The surface this antibody Fv covers on its target, a DUF2000 domain-containing protein from Bacillota, brings together an acidic loop, the N-terminus, short stretches of strand and parts of nearby helices and loops. All structures and binding outcomes here come from computer prediction, not from measurement.

Target sequence: MKCIMIVDENLPTGIIANTTAALGISLASAVNGLIGKKLLDKDGRTHQGITNIPIPILTLSKEEIKVRYDELLEKQDEDIHVIGFSEIAQKSLNYDDYGVKLLGVSKSEINYLGLCLYGPKKKINKLTGNLKMLR

Starting design: VH: QVQLVQSGAELKKPGSSVKVSCKASGYVSINAIFNWVKQAPGQGLEWIGRIKKKDGFTHYNQDFKDKATLTVDKSTNTAYMELSSLRSEDTAVYYCAREYKGRFPDWGQGTLVTVSS VL: DIQMTQSPSTLSASVGDRVTITCKASENLFVVVSWYQQKPGKAPKLLIYGASILHTGVPSRFSGSGSGTDFTLTISSLQPDDFATYYCGQVNNYSATFGQGTKVEVK

Here is the predicted structure of the unmutated complex.
């Protein structure tokens, strides 16, 4: 199993950070077991469990992210978790506002700041093997 | 399409237990989620709980957390529900259903469990 | 806990009638509501999901509407095959809930 995120590298740093944080929270809810156990340091202090998998962050243009997300949703490969974070979500006041706005648009009207893929390593590598890392 | 085939009817005495199976065939996703639903005679549908195939993670209706135990065998794509300490109120048809994107598109045929003294 | 309340509990109708069944949720579900049909001795069948989207193979005389807390299933012209019990349902991240059911029976 492999996780990757794809973001628009031209976004402000704070927006990229928020996008990946939101995607990470959603992934941890959708997929169990991604949080490791609590650990101790040499002084016996307890550190909270964090992600137990690598999460590489790759880049695409805004236009390419939209095409990629729409294609993945249309394909409906049930072995892959696909999570998108849209401009609508980013600009919404709260989740109720987000829900109302999202209901009022079609796929052609939605753009994405980033997406997260989680699934079998072979499938994820095939989808993402050419993409560059966020620098 | 996924087909769900459940084990046959059971006649049980109070205080015993029963294990109902639900075998999925066809293409079964690694992320498949099996749900269990109770329907007592002449009554509606009551959700019992669900189990994720991938890791065996469960959610239970609070009313069933001390009654039902859900397990899954990944190698056979078979979900199981065990009901413990059977009482007459447990007499019902029990369904398994596959969850997909907030809905239940596939249902097993149901298993009648009868608890009588 | 999310509660789903259907009305009516029982409905008598004739072939050709327009049938309307309502479902009220205890909290905002947006449009994440499904409708199921169940005939005696049979498993439920999915009719509608996303409040208004017909499941594959469902006749177009079935339609769904609503958002928020109030949802409606409509049968535009009742057919003999449509005498059954109908359930609304929701599935969230932690649980699922069904309405108590509406039996549509011959008048």
């Amino acid at each position: 199993m492999k996780c990757i995120m794809i973001v628009d590298e031209n976004l402000p740093t704070g927006i990229i950070a928020n996008t990946t944080a939101a995607l990470g929270i959603s992934l941890a809810s959708a997929v169990n077991g991604l949080i490791g156990k609590k650990l101790l340091d040499k002084d016996g202090r307890t550190h909270q469990g964090i992600t137990n998998i690598p999460i590489p962050i790759l880049t695409l243009s805004k236009e390419e992210i939209k095409v990629r997300y729409d294609e993945l949703l249309e394909k409906q490969d049930e072995d892959i978790h696909v999570i998108g974070f849209s401009e609508i979500a980013q600009k919404s006041l709260n989740y109720d506002d987000y829900g109302v706005k999202l209901l009022g648009v079609s796929k052609s009207e939605i753009n994405y700041l980033g997406l997260c893929l989680y699934g079998p390593k072979k499938k994820i590598n095939k989808l993402t093997g050419n993409l560059k890392m966020l620098r | 399409q996924v087909q769900l085939v459940q084990s046959g009817a059971e006649l049980k005495k109070p205080g015993s237990s029963v294990k109902v199976s639900c075998k999925a065939s066809g293409y079964v996703s690694i992320n498949a989620i099996f749900n269990w639903v109770k329907q007592a005679p002449g009554q509606g549908l009551e959700w019992i709980g669900r189990i994720k195939k991938k890791d065996g993670f469960t959610h239970y209706n609070q009313d069933f957390k001390d009654k039902a135990t859900l397990t899954v065998d990944k190698s056979t794509n078979t979900a199981y529900m065990e009901l413990s300490s059977l009482r007459s109120e447990d007499t019902a048809v029990y369904y398994c259903a596959r969850e997909y994107k907030g809905r239940f598109p596939d249902w097993g045929q149901g298993t009648l469990v009868t608890v009588s003294s | 806990d999310i509660q789903m309340t259907q009305s009516p509990s029982t409905l008598s109708a004739s072939v050709g009638d327009r049938v309307t069944i309502t479902c009220k949720a205890s909290e905002n579900l947006f449009v994440v509501v499904s409708w199921y049909q169940q005939k005696p001795g049979k498993a439920p069948k999915l009719l509608i999901y996303g409040a208004s989207i017909l499941h594959t193979g469902v006749p177009s005389r079935f339609s769904g509407s609503g958002s928020g807390t109030d949802f409606t299933l409509t049968i535009s012209s009742l057919q003999p095959d449509d005498f059954a019990t109908y359930y609304c349902g929701q599935v969230n991240n932690y649980s699922a809930t069904f309405g108590q059911g509406t039996k549509v029976e011959v008048k």

Residues are numbered sequentially along each chain, not by an antibody scheme. At the start, heavy-chain CDR-H1 and CDR-H3 meet the acidic loop at target E78 and D79, while CDR-H2 lies by target M1, N32 and Y118. Light-chain F30 and V31 rest on the helix bearing target D96, G99 and L103. Each variant is compared with the parent, the best design so far.

Heavy-chain S29 in CDR-H1 sits against target E78, hydrogen bonding to its backbone and to target D79. What does S29D do?

Prediction: Binding is expected to be far weaker, and the parent stays. The variant has no reliably modelled pose, but aspartate probably suffers from bringing extra bulk and negative charge, without a hydrogen bond donor, to an acidic loop.

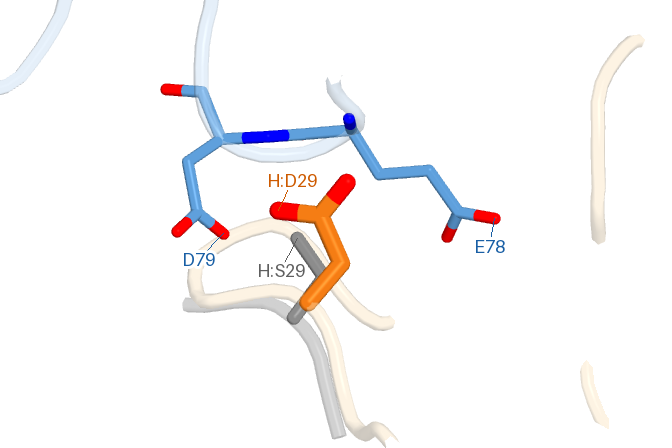
Heavy-chain S29D laid onto the parent's pose, with the old side chain gray, the new one orange and target E78 and D79 blue. Only one of the repeated predictions is pictured each time, with dashes for its possible hydrogen bonds; the description keeps to bonds found in a majority of the models.

In CDR-H3, heavy-chain R98 forms a salt bridge with target E78. How does R98G fare?

Prediction: It ranks far lower and is dropped. No trustworthy complex emerges. Glycine cannot pair with the target's charge, and it may also loosen the base of CDR-H3.

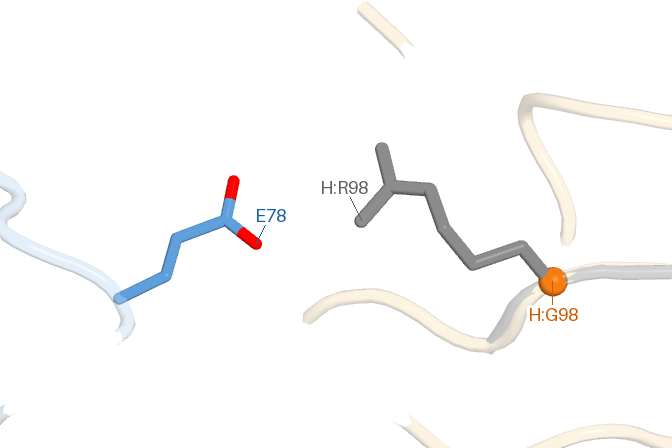
Heavy-chain R98G laid onto the parent's pose, beside target E78.

Heavy-chain N31 hydrogen bonds to the backbone of target E78 and D79, and to target H81, which it also lies against. What follows from N31F?

Prediction: The edit is predicted to boost binding, and this variant becomes the parent. The ring gives up those hydrogen bonds and nestles among target M1, D79, I80, H81 and Y118, so burying this partly nonpolar patch seems to be worth more. Nearby, heavy-chain Y27 settles against target D79, and heavy-chain K54 trades its hydrogen bond to target Y118 for packing.

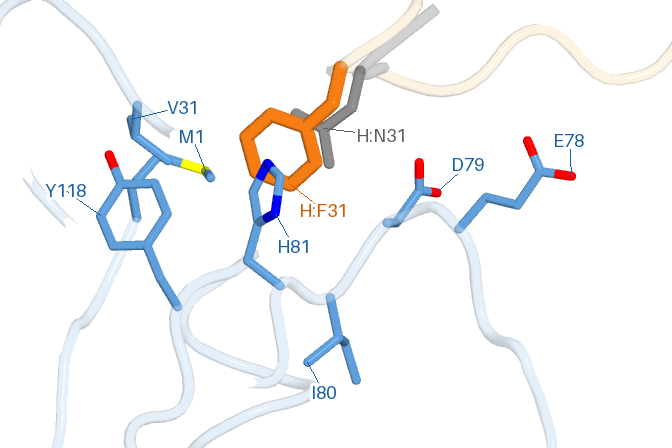
Heavy-chain N31F among target M1, D79, I80, H81 and Y118.

Heavy-chain Y100 in CDR-H3 leans on target E78. What happens when Y100F removes its hydroxyl?

Prediction: The change is predicted to be harmless, but brings no gain and is not kept. Phenylalanine makes the same contact, suggesting that the hydroxyl adds little.

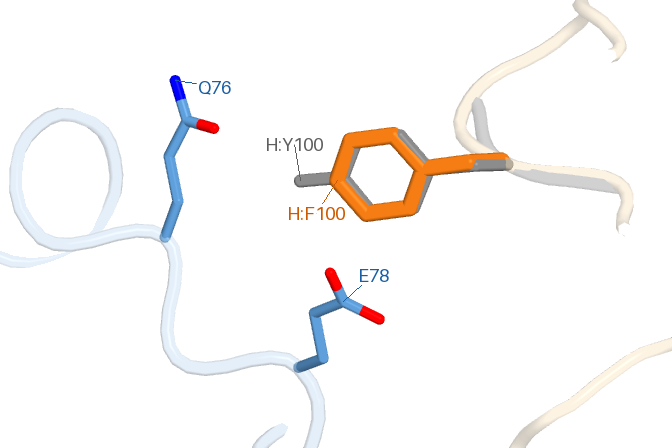
Heavy-chain Y100F near target Q76 and E78.

Heavy-chain S29 and Y100 both touch target E78, and the serine hydrogen bonds to the acidic loop. How does S29N/Y100E compare?

Prediction: Predicted binding is much weaker, so the parent stands. The Fv cannot be placed with confidence. Asparagine may crowd the serine's site and glutamate may repel target E78, but the two effects cannot be separated.

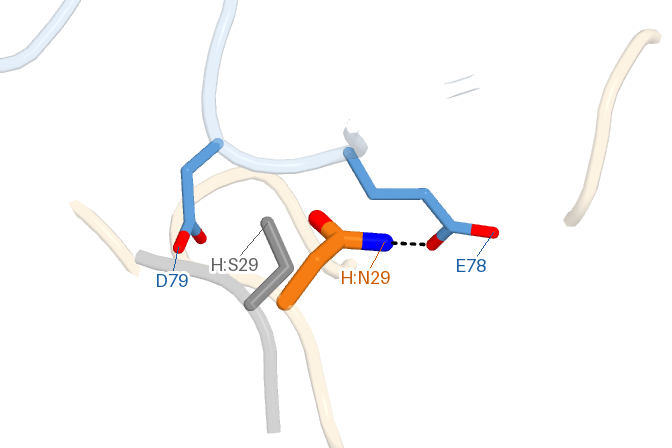
Heavy-chain S29N beside target E78 and D79.

Heavy-chain Y27 in CDR-H1 rests on target D79 and hydrogen bonds to it. What is the effect of Y27F?

Prediction: The variant ranks about level with the parent, which is retained. The ring now only grazes target E78 and D79, so the hydrogen bond appears dispensable.

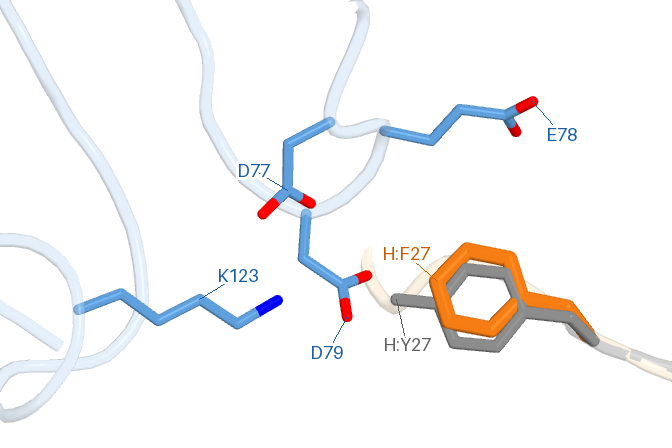
Heavy-chain Y27F with target D77, E78, D79 and K123.

What if Y100R puts a positive charge where heavy-chain Y100 lies against target E78?

Prediction: Expected binding hardly moves, and the edit is left behind. Arginine keeps the packing and adds a salt bridge to target E78. The cost of taking both charges out of water may cancel the benefit of pairing them.

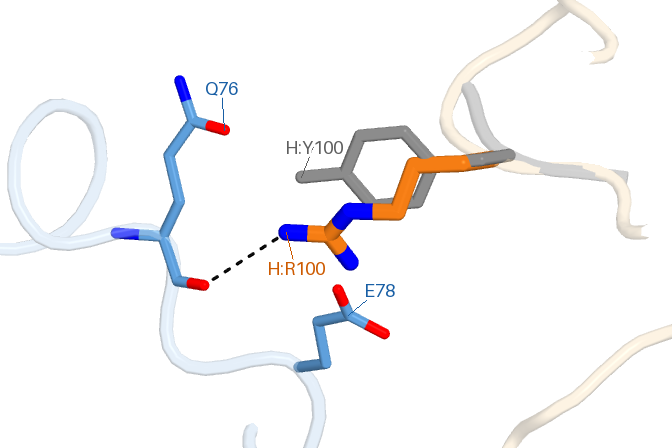
Heavy-chain Y100R near target Q76 and E78.

Heavy-chain D55 in CDR-H2 touches target N32, while heavy-chain Y100 touches target E78. Where does D55E/Y100F rank?

Prediction: It ranks higher, and both edits pass into the new parent. Heavy-chain E55 keeps its contact with target N32 and adds a hydrogen bond to that residue's backbone. Heavy-chain F100 stays on target E78, while heavy-chain K54 slips off target Y118. Since Y100F alone makes little difference, the longer reach of glutamate is the likely source of the gain.

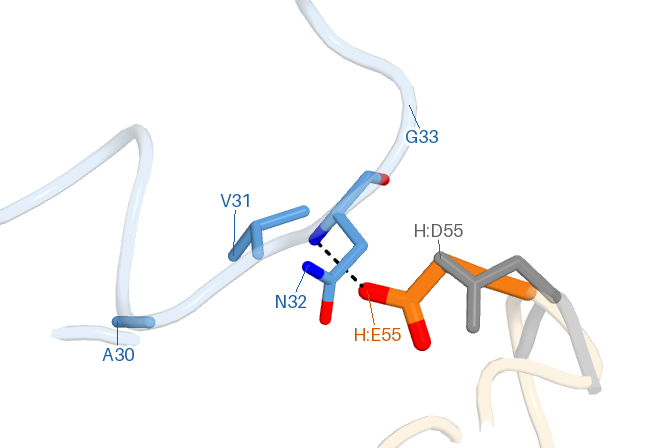
Heavy-chain D55E alongside target A30, V31, N32 and G33.

In this parent, heavy-chain Y27 still hydrogen bonds to target D79. What comes of removing the whole ring with Y27N?

Prediction: Modelled binding is essentially unchanged, and the parent keeps its tyrosine. Asparagine makes no lasting contact with the target, another sign that this position contributes little.

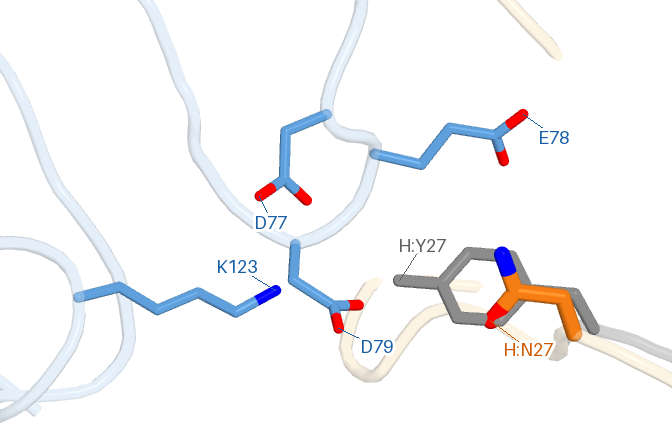
Heavy-chain Y27N with target D77, E78, D79 and K123.

Heavy-chain F57 in CDR-H2 presses against target N32. How does the interface respond to F57Q?

Prediction: The edit is predicted to diminish binding and is discarded. Glutamine still touches target N32 and even hydrogen bonds to it, but heavy-chain K52 and E55 lose their bonds to the backbone of target A30 and N32, respectively. The ring may help hold these neighbours in position.

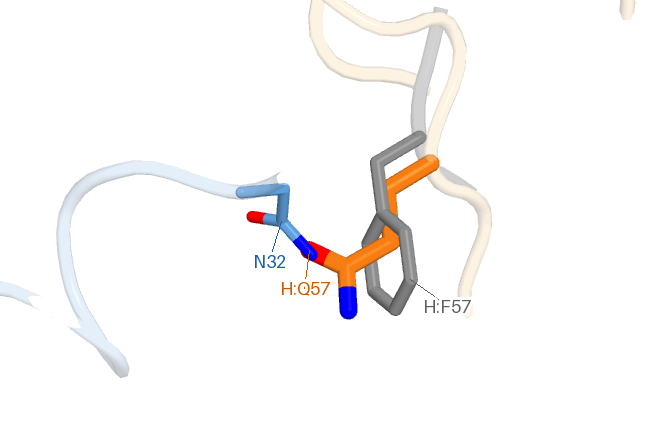
Heavy-chain F57Q next to target N32.

Heavy-chain K54, also in CDR-H2, now contacts only target M1. What does K54Y bring?

Prediction: Predicted binding is stronger, making this variant the parent. Tyrosine spreads across target M1, V31 and Y118 and hydrogen bonds to the last of these. An aromatic ring with a polar tip plausibly suits this largely nonpolar patch better than lysine does. The gain comes even though heavy-chain S29 loses its bond to target D79 and heavy-chain I30 its contact with target M1.

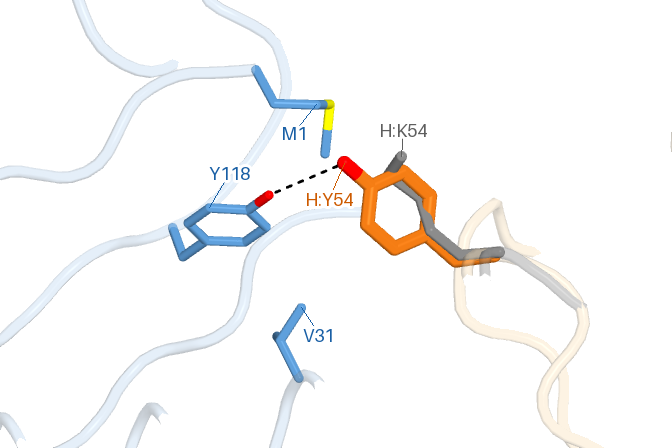
Heavy-chain K54Y with target M1, V31 and Y118.

Heavy-chain F31 sits among target M1, D79, I80, H81 and Y118, whereas heavy-chain K101 in CDR-H3 just brushes target Q76. What happens with F31K/K101Q?

Prediction: The pair is predicted to be very harmful and is not carried forward. There is no dependable pose to inspect. Putting a charge in place of the well-packed ring is the likelier cause, though neither edit is tested alone.

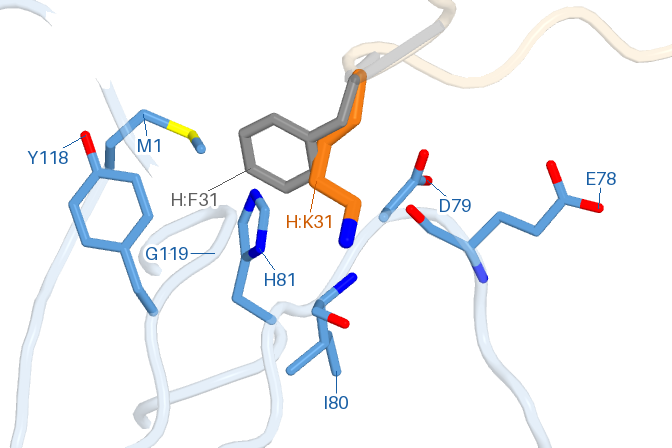
Heavy-chain F31K among target M1, D79, I80, H81 and Y118.

Heavy-chain I30 in CDR-H1 fits against target D79 and P120, and its backbone hydrogen bonds to that aspartate. Where does I30K leave the design?

Prediction: It ranks far below the parent, which remains. Lysine keeps the backbone bond, but packs against target M1 instead of D79 and P120. This spot seems to need a compact nonpolar shape more than a charge complementary to the loop.

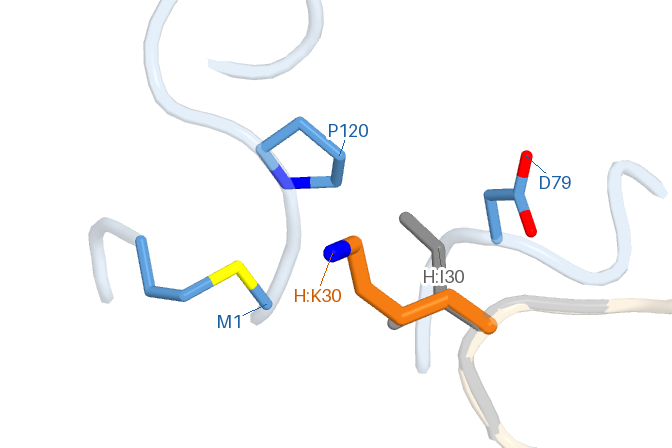
Heavy-chain I30K near target M1, D79 and P120.

Heavy-chain S29 touches target E78 and bonds to its backbone, next to where heavy-chain I30 meets target D79 and P120. What results from S29T/I30Y?

Prediction: Computed binding is far weaker, and neither edit is kept. Threonine stays against target E78 but loses the hydrogen bond, while tyrosine preserves the contacts of isoleucine. The lost bond, the added bulk or both could be responsible.

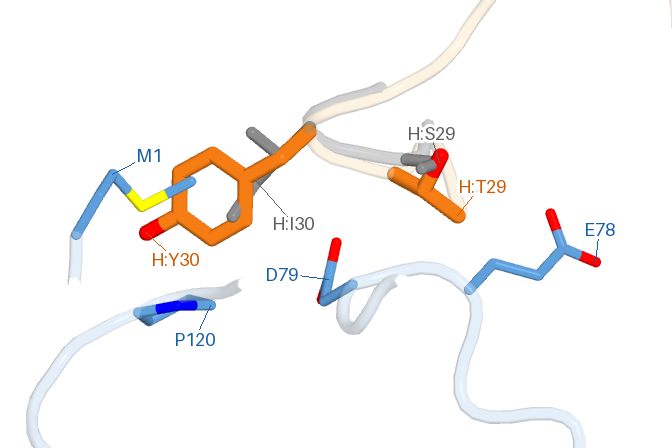
Heavy-chain S29T/I30Y with target M1, E78, D79 and P120.

With heavy-chain I30 on target D79 and P120, and heavy-chain E55 touching target N32 and bonding to its backbone, how does I30V/E55N do?

Prediction: This variant ranks much lower and is set aside. Valine keeps its hold on target D79 but no longer reaches P120. Asparagine bonds to the backbone of target V31 and N32 but stops packing against the latter. Elsewhere, heavy-chain S29 regains its bond to target D79, and heavy-chain F31 and K52 gain packing with target G119 and N32, respectively. The lost packing may matter, but the contacts do not readily explain so large a drop.

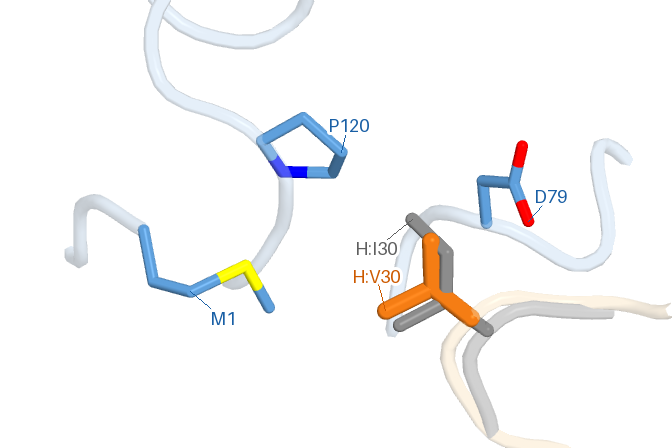
Heavy-chain I30V near target M1, D79 and P120.

The best design overall carries heavy-chain N31F/K54Y/D55E/Y100F. It ranks far higher than the start, and its interface is predicted with confidence.

Final design: VH: QVQLVQSGAELKKPGSSVKVSCKASGYVSIFAIFNWVKQAPGQGLEWIGRIKKYEGFTHYNQDFKDKATLTVDKSTNTAYMELSSLRSEDTAVYYCAREFKGRFPDWGQGTLVTVSS VL: DIQMTQSPSTLSASVGDRVTITCKASENLFVVVSWYQQKPGKAPKLLIYGASILHTGVPSRFSGSGSGTDFTLTISSLQPDDFATYYCGQVNNYSATFGQGTKVEVK

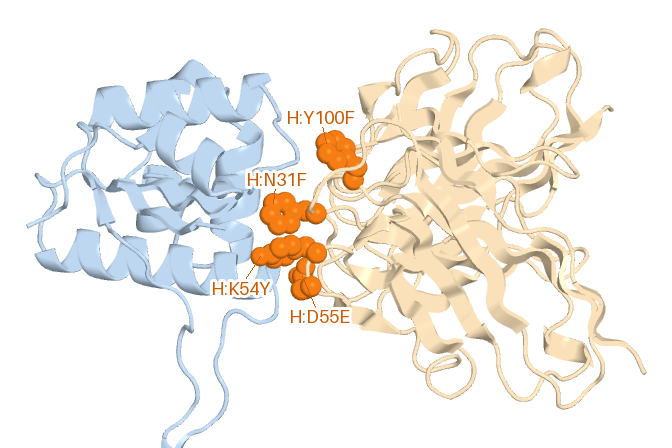
The whole final complex, with the target pale blue, the binder pale orange and the side chains that differ from the start as orange spheres.

Against this target, the predictions favor aromatic side chains at heavy-chain 31 and 54, covering the patch around target M1 and Y118. Along the acidic loop they favor a small serine at heavy-chain 29 to bond to the backbone of target E78, arginine at heavy-chain 98 to pair with its charge, and isoleucine at heavy-chain 30 to fit against target D79 and P120. Around target N32, they prefer glutamate at heavy-chain 55 and phenylalanine at heavy-chain 57.

Heavy-chain 27 tolerates phenylalanine or asparagine, and heavy-chain 100 accepts tyrosine, phenylalanine or arginine. Heavy-chain K52 and light-chain F30 and V31 also contact the target, but their importance is untested. The predictions argue against acidic side chains facing the acidic loop, larger residues at heavy-chain 29, and exchanging the nonpolar packing at heavy-chain 30, 57 and probably 31 for polar or charged groups.